# Editing a nanobody against a Pseudomonadota transmembrane protein

The target is a transmembrane protein from Pseudomonadota, or possibly one domain of it.

Target sequence: MSVVLASVAFWAAARLTLVGDLGKPEIVHFKARFKRLKTSERKQLEADLTAKKITDKEFLDRLLVDWELKDKAGSAVPYTEQQRAELVEDWDGFEAALVEAYFENGRKAREAAEVAKNSEPPSATTI

Starting nanobody, numbered sequentially along the chain: EVQLVESGGGLVQAGGSLRLSCVASGIRFNSYLMAWYRQPPGNERDWVATISLLRKIYADSVKGRFTVSRDNAKNTLYLQMNSLEPEDTATYYCWDDDRQIWGQGTLVTVSS

The two are predicted to dock like this:
Amino acid sequence: MSVVLASVAFWAAARLTLVGDLGKPEIVHFKARFKRLKTSERKQLEADLTAKKITDKEFLDRLLVDWELKDKAGSAVPYTEQQRAELVEDWDGFEAALVEAYFENGRKAREAAEVAKNSEPPSATTI
Amino acid sequence: EVQLVESGGGLVQAGGSLRLSCVASGIRFNSYLMAWYRQPPGNERDWVATISLLRKIYADSVKGRFTVSRDNAKNTLYLQMNSLEPEDTATYYCWDDDRQIWGQGTLVTVSS
């Protein structure tokens, strides 16, 4: 019997920089939703990506489950694997932005934990 | 209040190099995305470069000449500018996308 402590997925902030009209930048702010893997599976998957044993696509196939993304007109873009494949093909950097969102979310969580550890009062450790 | 402070600007001859710095004061430099912009005299502020965890992206006019980097331990964003041209003359600003704030700017003048 498995204990459920949290949602089986989580949202991460995502940002894609595009070179827009007349070379001006356009930063697309959106959200990506990732599966919460068991710790050993997560660590192995991340290691495999870092070692280039798997591609960005293979990594996202295991983890990406949804997004909150709007087109230029402001209309929601529903998440489907077909739509993902089309956006990856059509927009340079879109796949990398999804991978980046995953790792950026983890980086911020680890930095928050490091700050809390370093700020812990000494009395908790000296007794 | 968080502030971004650029430095390293100055007068340089065409073909020369400069390294700009942008330092965040009083807070950890941990933003998702940082950027450099520049404003030539009498013109609009133009994008130069963007840096995030896995990507560095450059305006076409600076590709191959400029390199953006960051050192989170020193709370510093850098712009290495090589092969400078008179058209690079501008006030250079850093941008923090998480906080939506600009730096004060540093003037770069490239003489022919």

All structures and binding outcomes here come from computation, with nothing measured experimentally.

## Round 1

Within the binder, S31T, L53I and D97E together decrease predicted affinity for the target. In the baseline, the best design so far, Ser31 grazes target Glu104 and Arg107, and Leu53 rests against target Glu100 and Phe103. Binder Asp97 forms a salt bridge with target Arg15 and a hydrogen bond with target His29. The variant cannot be placed reliably, so the cause is unclear. The starting design remains the baseline.

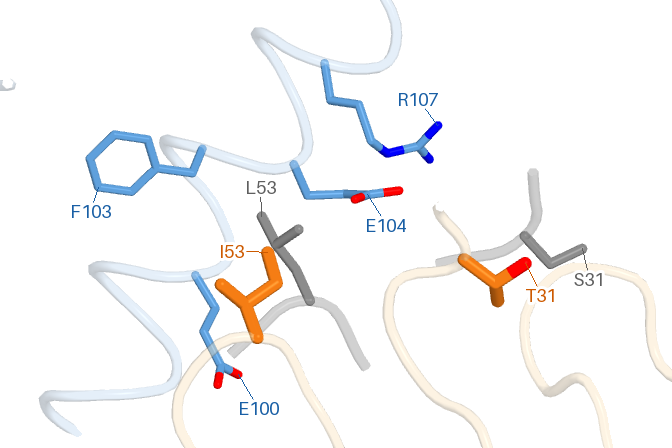
L53I and S31T near target Glu100, Phe103, Glu104 and Arg107, with old side chains gray, new ones orange and target residues blue. Each close-up shows one of several predicted models, with close polar atoms joined by dashes; the text follows the consensus of the predictions, so the two can differ.

## Round 2

In this round, N30L and L53V are predicted to render the binder far less sticky toward the target. The baseline's Asn30, in CDR1, makes a backbone hydrogen bond to target Arg107, while its Leu53, in CDR2, covers target Glu100 and Phe103. Shorter, beta-branched valine may fit that helical surface poorly, but no dependable pose is available to check. Neither edit is kept.

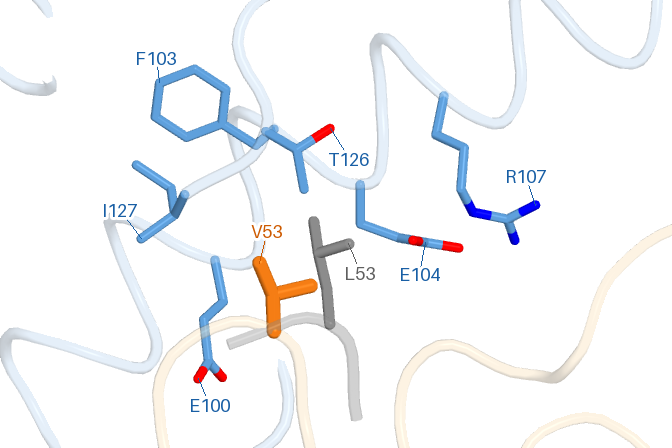
L53V beside target Glu100, Phe103, Glu104 and Arg107.

## Round 3

The binder with L54A and D97N should bind much less avidly than the baseline. Alanine removes most of the CDR2 side chain that lies against target Val99 and Glu100, and asparagine removes a CDR3 charge paired with target Arg15. Either loss could matter, and the variant's position on the target is uncertain. The baseline stands.

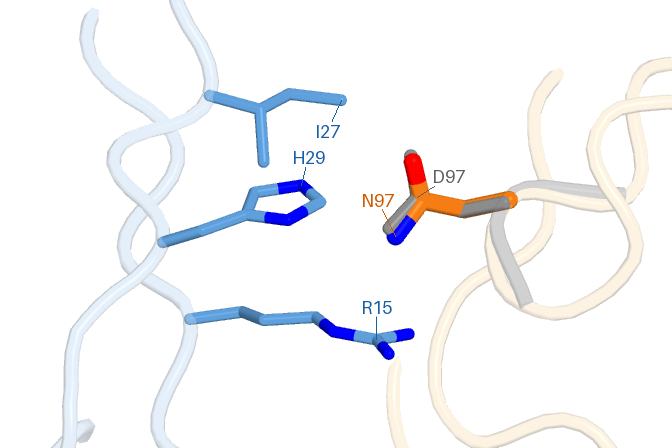
D97N laid onto the baseline pose, with target Arg15, Ile27 and His29.

## Round 4

The CDR3 edits D97E and D98Q lower the binder's computed affinity. Its Glu97 keeps the salt bridge to target Arg15 but loses the hydrogen bond to target His29. Its neutral Gln98 trades salt bridges with target Arg15 and Lys108 for a hydrogen bond to target Arg107. Other contacts come and go, but weaker charge pairing with this basic patch is a plausible cause. Both edits are dropped.

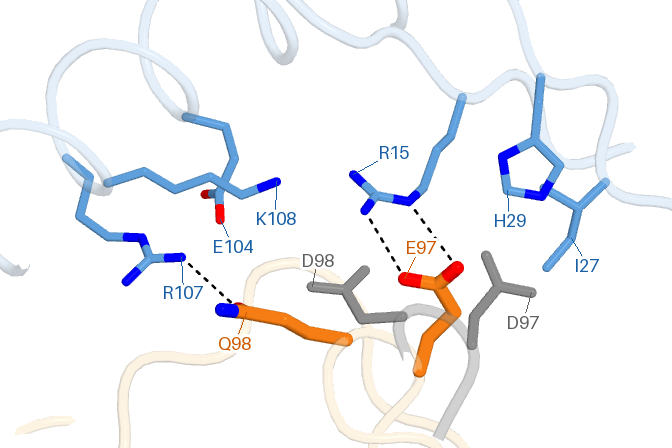
D97E and D98Q among target Arg15, His29, Arg107 and Lys108.

## Round 5

Y32E and T50L make the binder far less sticky in the prediction. Binder Tyr32 spreads across target Ala14, Arg15, Glu100 and Glu104, and framework Thr50 meets target Thr17. No trustworthy pose emerges, though replacing an aromatic ring with a negative charge beside those glutamates could be costly. The baseline is unchanged.

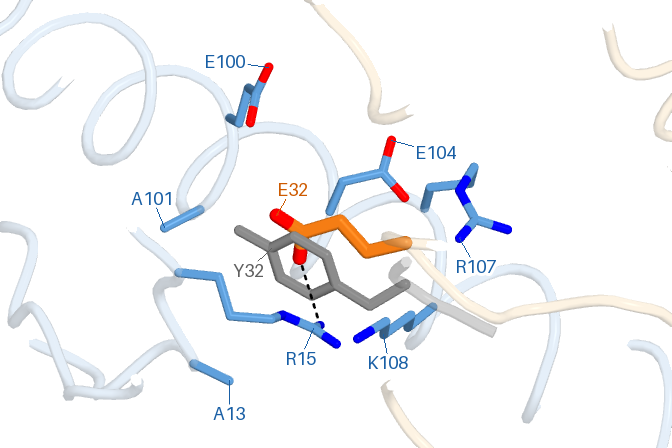
Y32E near target Arg15, Glu100, Glu104 and Arg107.

## Round 6

With F29N and Y32F, the binder is expected to bind more avidly than the baseline. Its Phe32 retains the tyrosine's partners and adds target Ala101, suggesting that the ring does not need a hydroxyl. Its Asn29 brushes target Lys108 and Glu111, where phenylalanine had no lasting contact.

Elsewhere, binder Arg55 gains a salt bridge to target Asp92, while binder Glu44 loses one to target Lys24 and binder Leu53 loses its backbone hydrogen bond to target Glu100. The edits cannot be credited separately, and both enter the baseline.

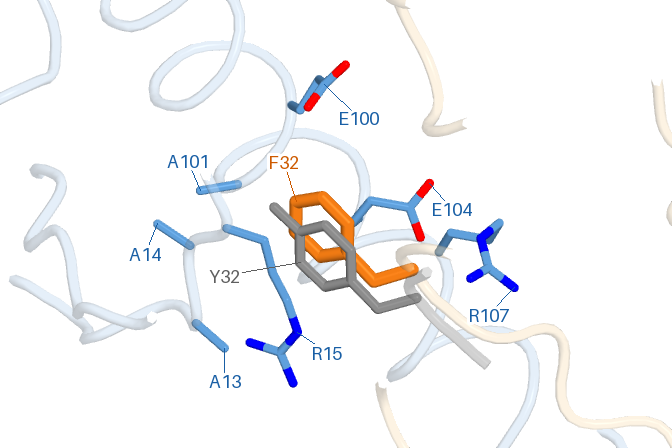
Y32F among target Ala14, Arg15, Glu100, Ala101 and Glu104.

## Round 7

Together, N29W, N30D and D97K sharply decrease predicted affinity. The binder's Asn29 makes only light contact, but its Asn30 hydrogen-bonds with target Arg107, Lys108 and Glu111. In the variant, Asp30 might repel target Glu111, and Lys97 would replace attraction to target Arg15 with repulsion. Without a reliable pose, these remain inferences. None of the edits is retained.

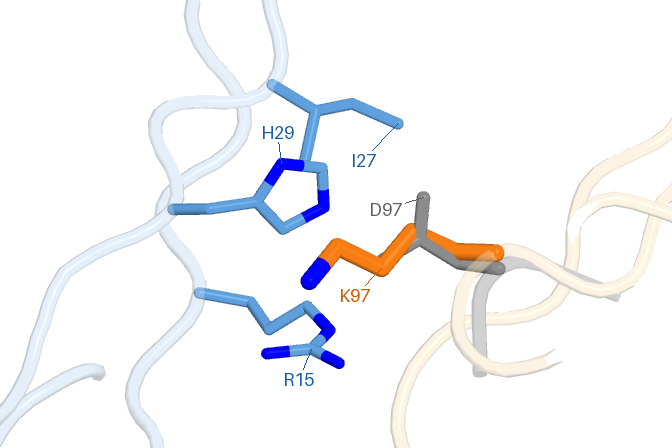
D97K superimposed on the baseline pose, beside target Arg15, Ile27 and His29.

## Round 8

R28K, I57L and D97E are predicted to render the binder stickier. Its Lys28 gives up a faint contact with target Glu111, and its Leu57 sits on target Thr17 as isoleucine did. Binder Glu97 still touches target Ile27 but no longer bonds to target Arg15 or His29. Meanwhile, binder Phe32 leaves target Arg15, Glu100 and Ala101 for target Arg107 and Lys108.

These contacts do not readily explain the gain, and D97E also appears in the poorer variants of rounds 1 and 4. All three edits carry forward.

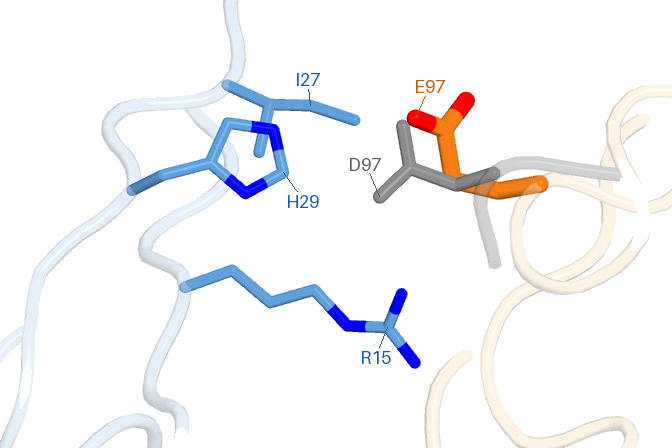
D97E with target Arg15, Ile27 and His29.

## Round 9

The binder carrying S52T, L53V and L57E should bind far less avidly than the baseline. These CDR2 positions supply a hydrogen bond to target Glu100, packing against that same residue, and packing against target Thr17, respectively. Added branching may crowd the helix, and glutamate may be a poor substitute for a nonpolar contact, but the new arrangement is unresolved. The edits are discarded.

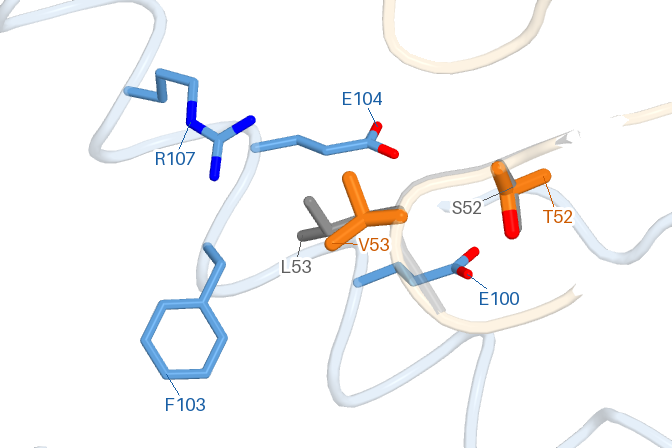
L53V and S52T laid onto the baseline pose, near target Glu100, Phe103 and Glu104.

## Round 10

F32Y, L53G and D98E greatly reduce the binder's modelled affinity. They restore a hydroxyl to the ring beside target Glu104, Arg107 and Lys108, delete a side chain touching target Glu100, and lengthen the acid paired with target Arg15. Glycine could also loosen CDR2. The complex is too uncertain to separate these effects, and the baseline stays.

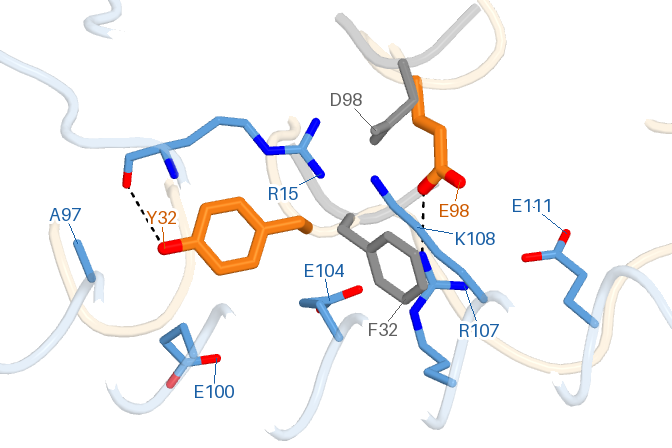
F32Y and D98E near target Arg15, Glu104, Arg107 and Lys108.

## Round 11

In this round, R55K and D98G leave the binder much less sticky in the model. The baseline's Arg55 hydrogen-bonds to the backbone of target Thr17, forms a salt bridge with target Asp92 and lies along target Gly93 and Ala96. Lysine keeps the charge but may not reproduce that network, while glycine cannot form a salt bridge with target Arg15. The variant has no clear placement and is set aside.

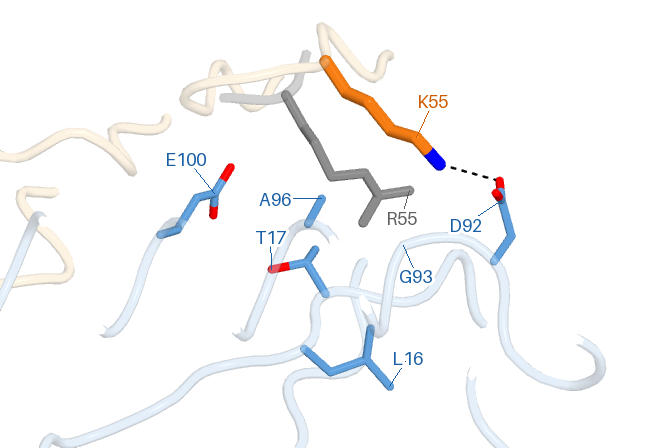
R55K among target Thr17, Asp92, Gly93 and Ala96.

## Round 12

With F32Y and R55T, binding is expected to be far less avid than the baseline's. Threonine is neutral and probably too short to link target Thr17 and Asp92 as arginine does. The hydroxyl returned to binder position 32 may also contribute, although no credible pose shows where it goes. Neither edit carries forward.

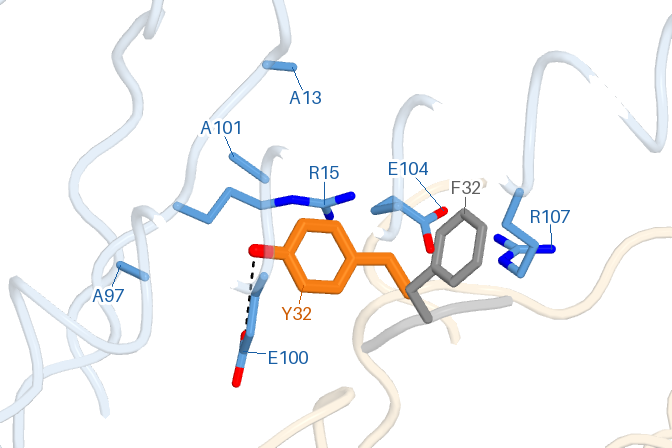
F32Y beside target Arg15, Glu100, Ala101, Glu104 and Arg107.

## Round 13

Within CDR1, N29K and F32K cause a large drop in predicted affinity. Binder Asn29 only skims target Glu111, whereas binder Phe32 lies against target Glu104, Arg107 and Lys108. The new contacts cannot be established, but a flat ring may suit the hydrocarbon stems of these charged side chains better than another charge does. The baseline is retained.

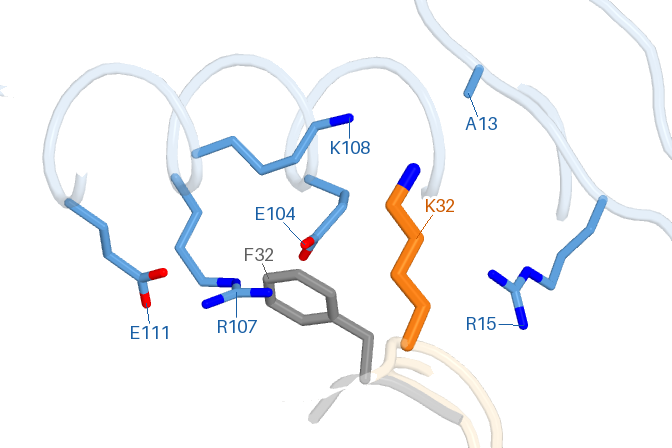
F32K near target Glu104, Arg107, Lys108 and Glu111.

## Round 14

R55S and L57Y are predicted to make the binder far less sticky. Serine lacks the reach and charge that connect binder Arg55 to target Thr17 and Asp92, and tyrosine adds bulk where binder Leu57 meets the same threonine. Either could disturb CDR2, though the variant yields no dependable pose. Both are dropped.

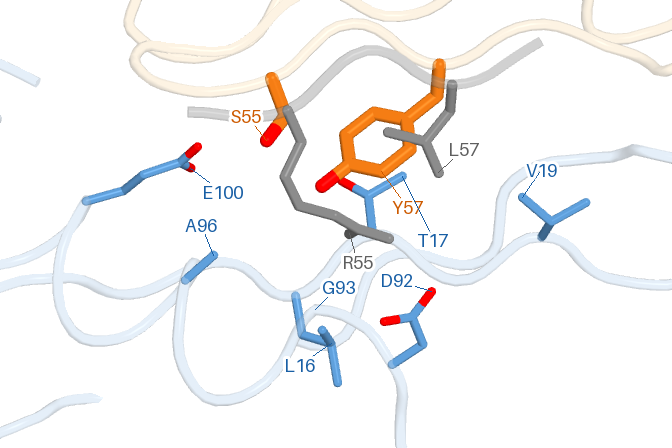
R55S and L57Y with target Thr17, Val19, Asp92 and Ala96.

## Round 15

The binder with L33P and L57M should bind much less avidly than the baseline. Its Pro33 and Met57 still touch target Arg15 and Thr17, respectively, but the whole binder shifts. It loses packing against target Val19, Ile27 and Lys108, gains some against target Lys24 and Phe103, and brings its Asp98 near the likewise negative target Glu104. Proline's backbone constraint may drive the shift, although it is not tested alone. The baseline holds.

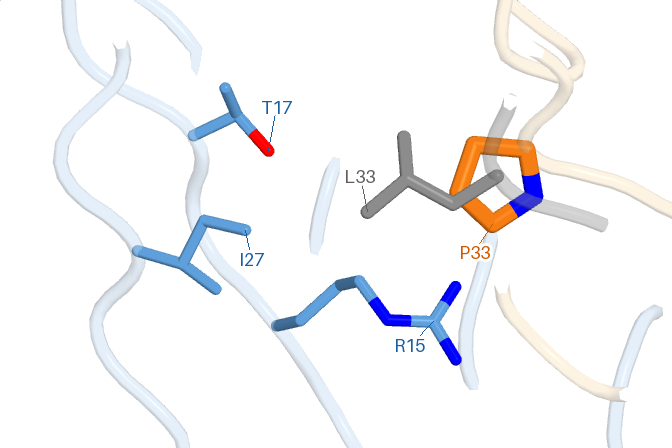
L33P beside target Arg15, Thr17 and Ile27.

## Round 16

T50D and R55N steeply decrease computed affinity. Aspartate puts a charge where binder Thr50 just reaches target Thr17, possibly at a cost in lost hydration. Asparagine cannot keep the salt bridge from binder position 55 to target Asp92, a limitation shared with threonine and serine. The variant's contacts are undetermined, and it is not kept.

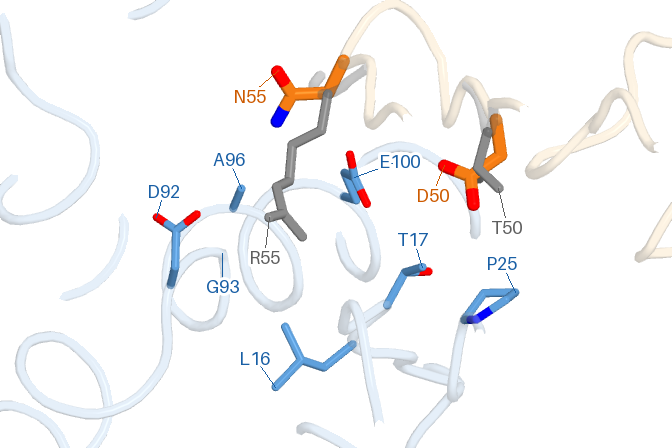
R55N and T50D overlaid on the baseline pose, with target Thr17, Pro25, Asp92 and Ala96.

## Round 17

In the prediction, L33V and S52A render the binder far less sticky. Valine shortens the CDR1 side chain resting on target Arg15, and alanine removes the CDR2 hydroxyl that hydrogen-bonds to target Glu100. Both contacts could matter, but neither edit is isolated and the pose is unreliable. The baseline is unchanged.

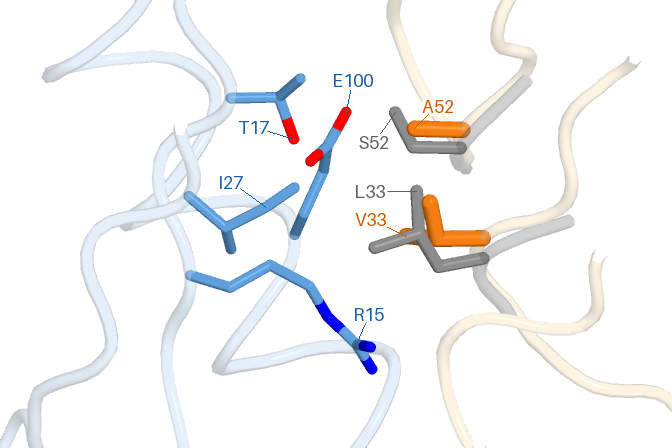
L33V and S52A near target Arg15, Thr17, Ile27 and Glu100.

## Round 18

With K28E, N30L and L53K, the binder is expected to bind far less avidly. The baseline's Lys28 has no persistent partner, and its Asn30 only grazes target Glu111. Its Leu53 lies against target Glu100, so lysine might seem a natural match, but that position may need leucine's shape more than an opposite charge. No firm pose supports this reading, and all three edits are discarded.

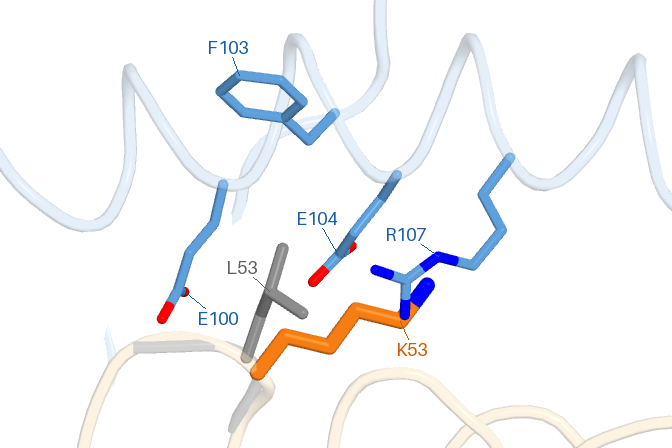
L53K laid onto the baseline pose, beside target Glu100, Phe103, Glu104 and Arg107.

## Round 19

Within the binder, N30Y and R99N increase predicted affinity. Its Tyr30 makes a backbone hydrogen bond to target Arg107, replacing a glancing contact with target Glu111, and its Asn29 now hydrogen-bonds to and leans on the same arginine. Binder position 99 has no stable target contact before or after. Better seating of CDR1 may explain the gain, though an indirect effect of R99N is possible. Both edits are kept.

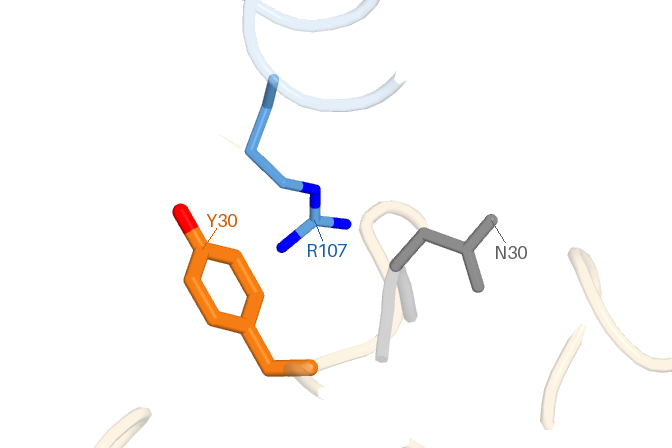
N30Y beside target Arg107, with the previous binder laid onto the new pose.

## Final design

The round 19 design is the best overall, carrying R28K, F29N, N30Y, Y32F, I57L, D97E and R99N. Its interface is modelled with confidence, and it is predicted to bind far better than the starting nanobody.

Final sequence: EVQLVESGGGLVQAGGSLRLSCVASGIKNYSFLMAWYRQPPGNERDWVATISLLRKLYADSVKGRFTVSRDNAKNTLYLQMNSLEPEDTATYYCWDEDNQIWGQGTLVTVSS

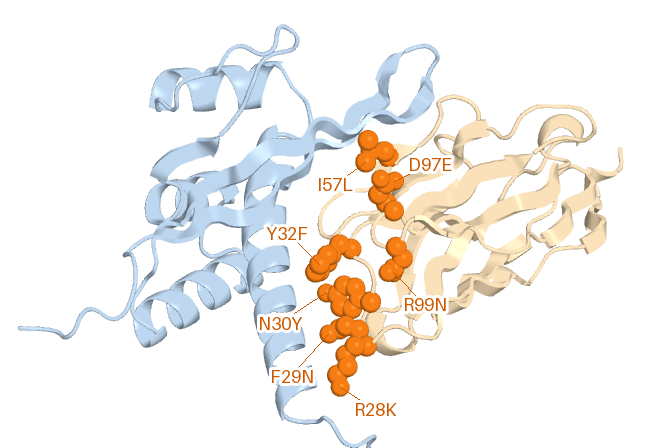
The final complex, with the target pale blue, the binder pale orange and side chains that differ from the start as orange spheres.

## What this target wants from a binder

The predictions favor a largely preserved CDR2. Binder Ser52 offers a small hydroxyl to target Glu100, while binder Leu53 and Leu54 provide nonpolar packing along the target helix from Ala96 to Glu104. Binder Arg55 links the backbone of target Thr17 to target Asp92, and binder Leu57 covers that threonine. Every variant altering binder positions 52 to 55 fares worse, although each carries several edits.

In CDR1, the favored combination is Asn29 and Tyr30 engaging target Arg107, an aromatic Phe32 against target Glu104, Arg107 and Lys108, and Leu33 on target Arg15. In CDR3, it is an acidic pair, with Asp98 bridging to target Arg15 and Glu97 touching target Ile27. Framework Trp47 covers target Val19 and Pro25, but its importance is untested.

The predictions argue against shortening or branching the binder's Leu53, replacing its Arg55 even with lysine, putting a charge at its position 32 or proline at 33, and removing negative charge from its positions 97 and 98. Because the edits always come in groups, these preferences are inferences about individual residues, best supported where they recur across rounds.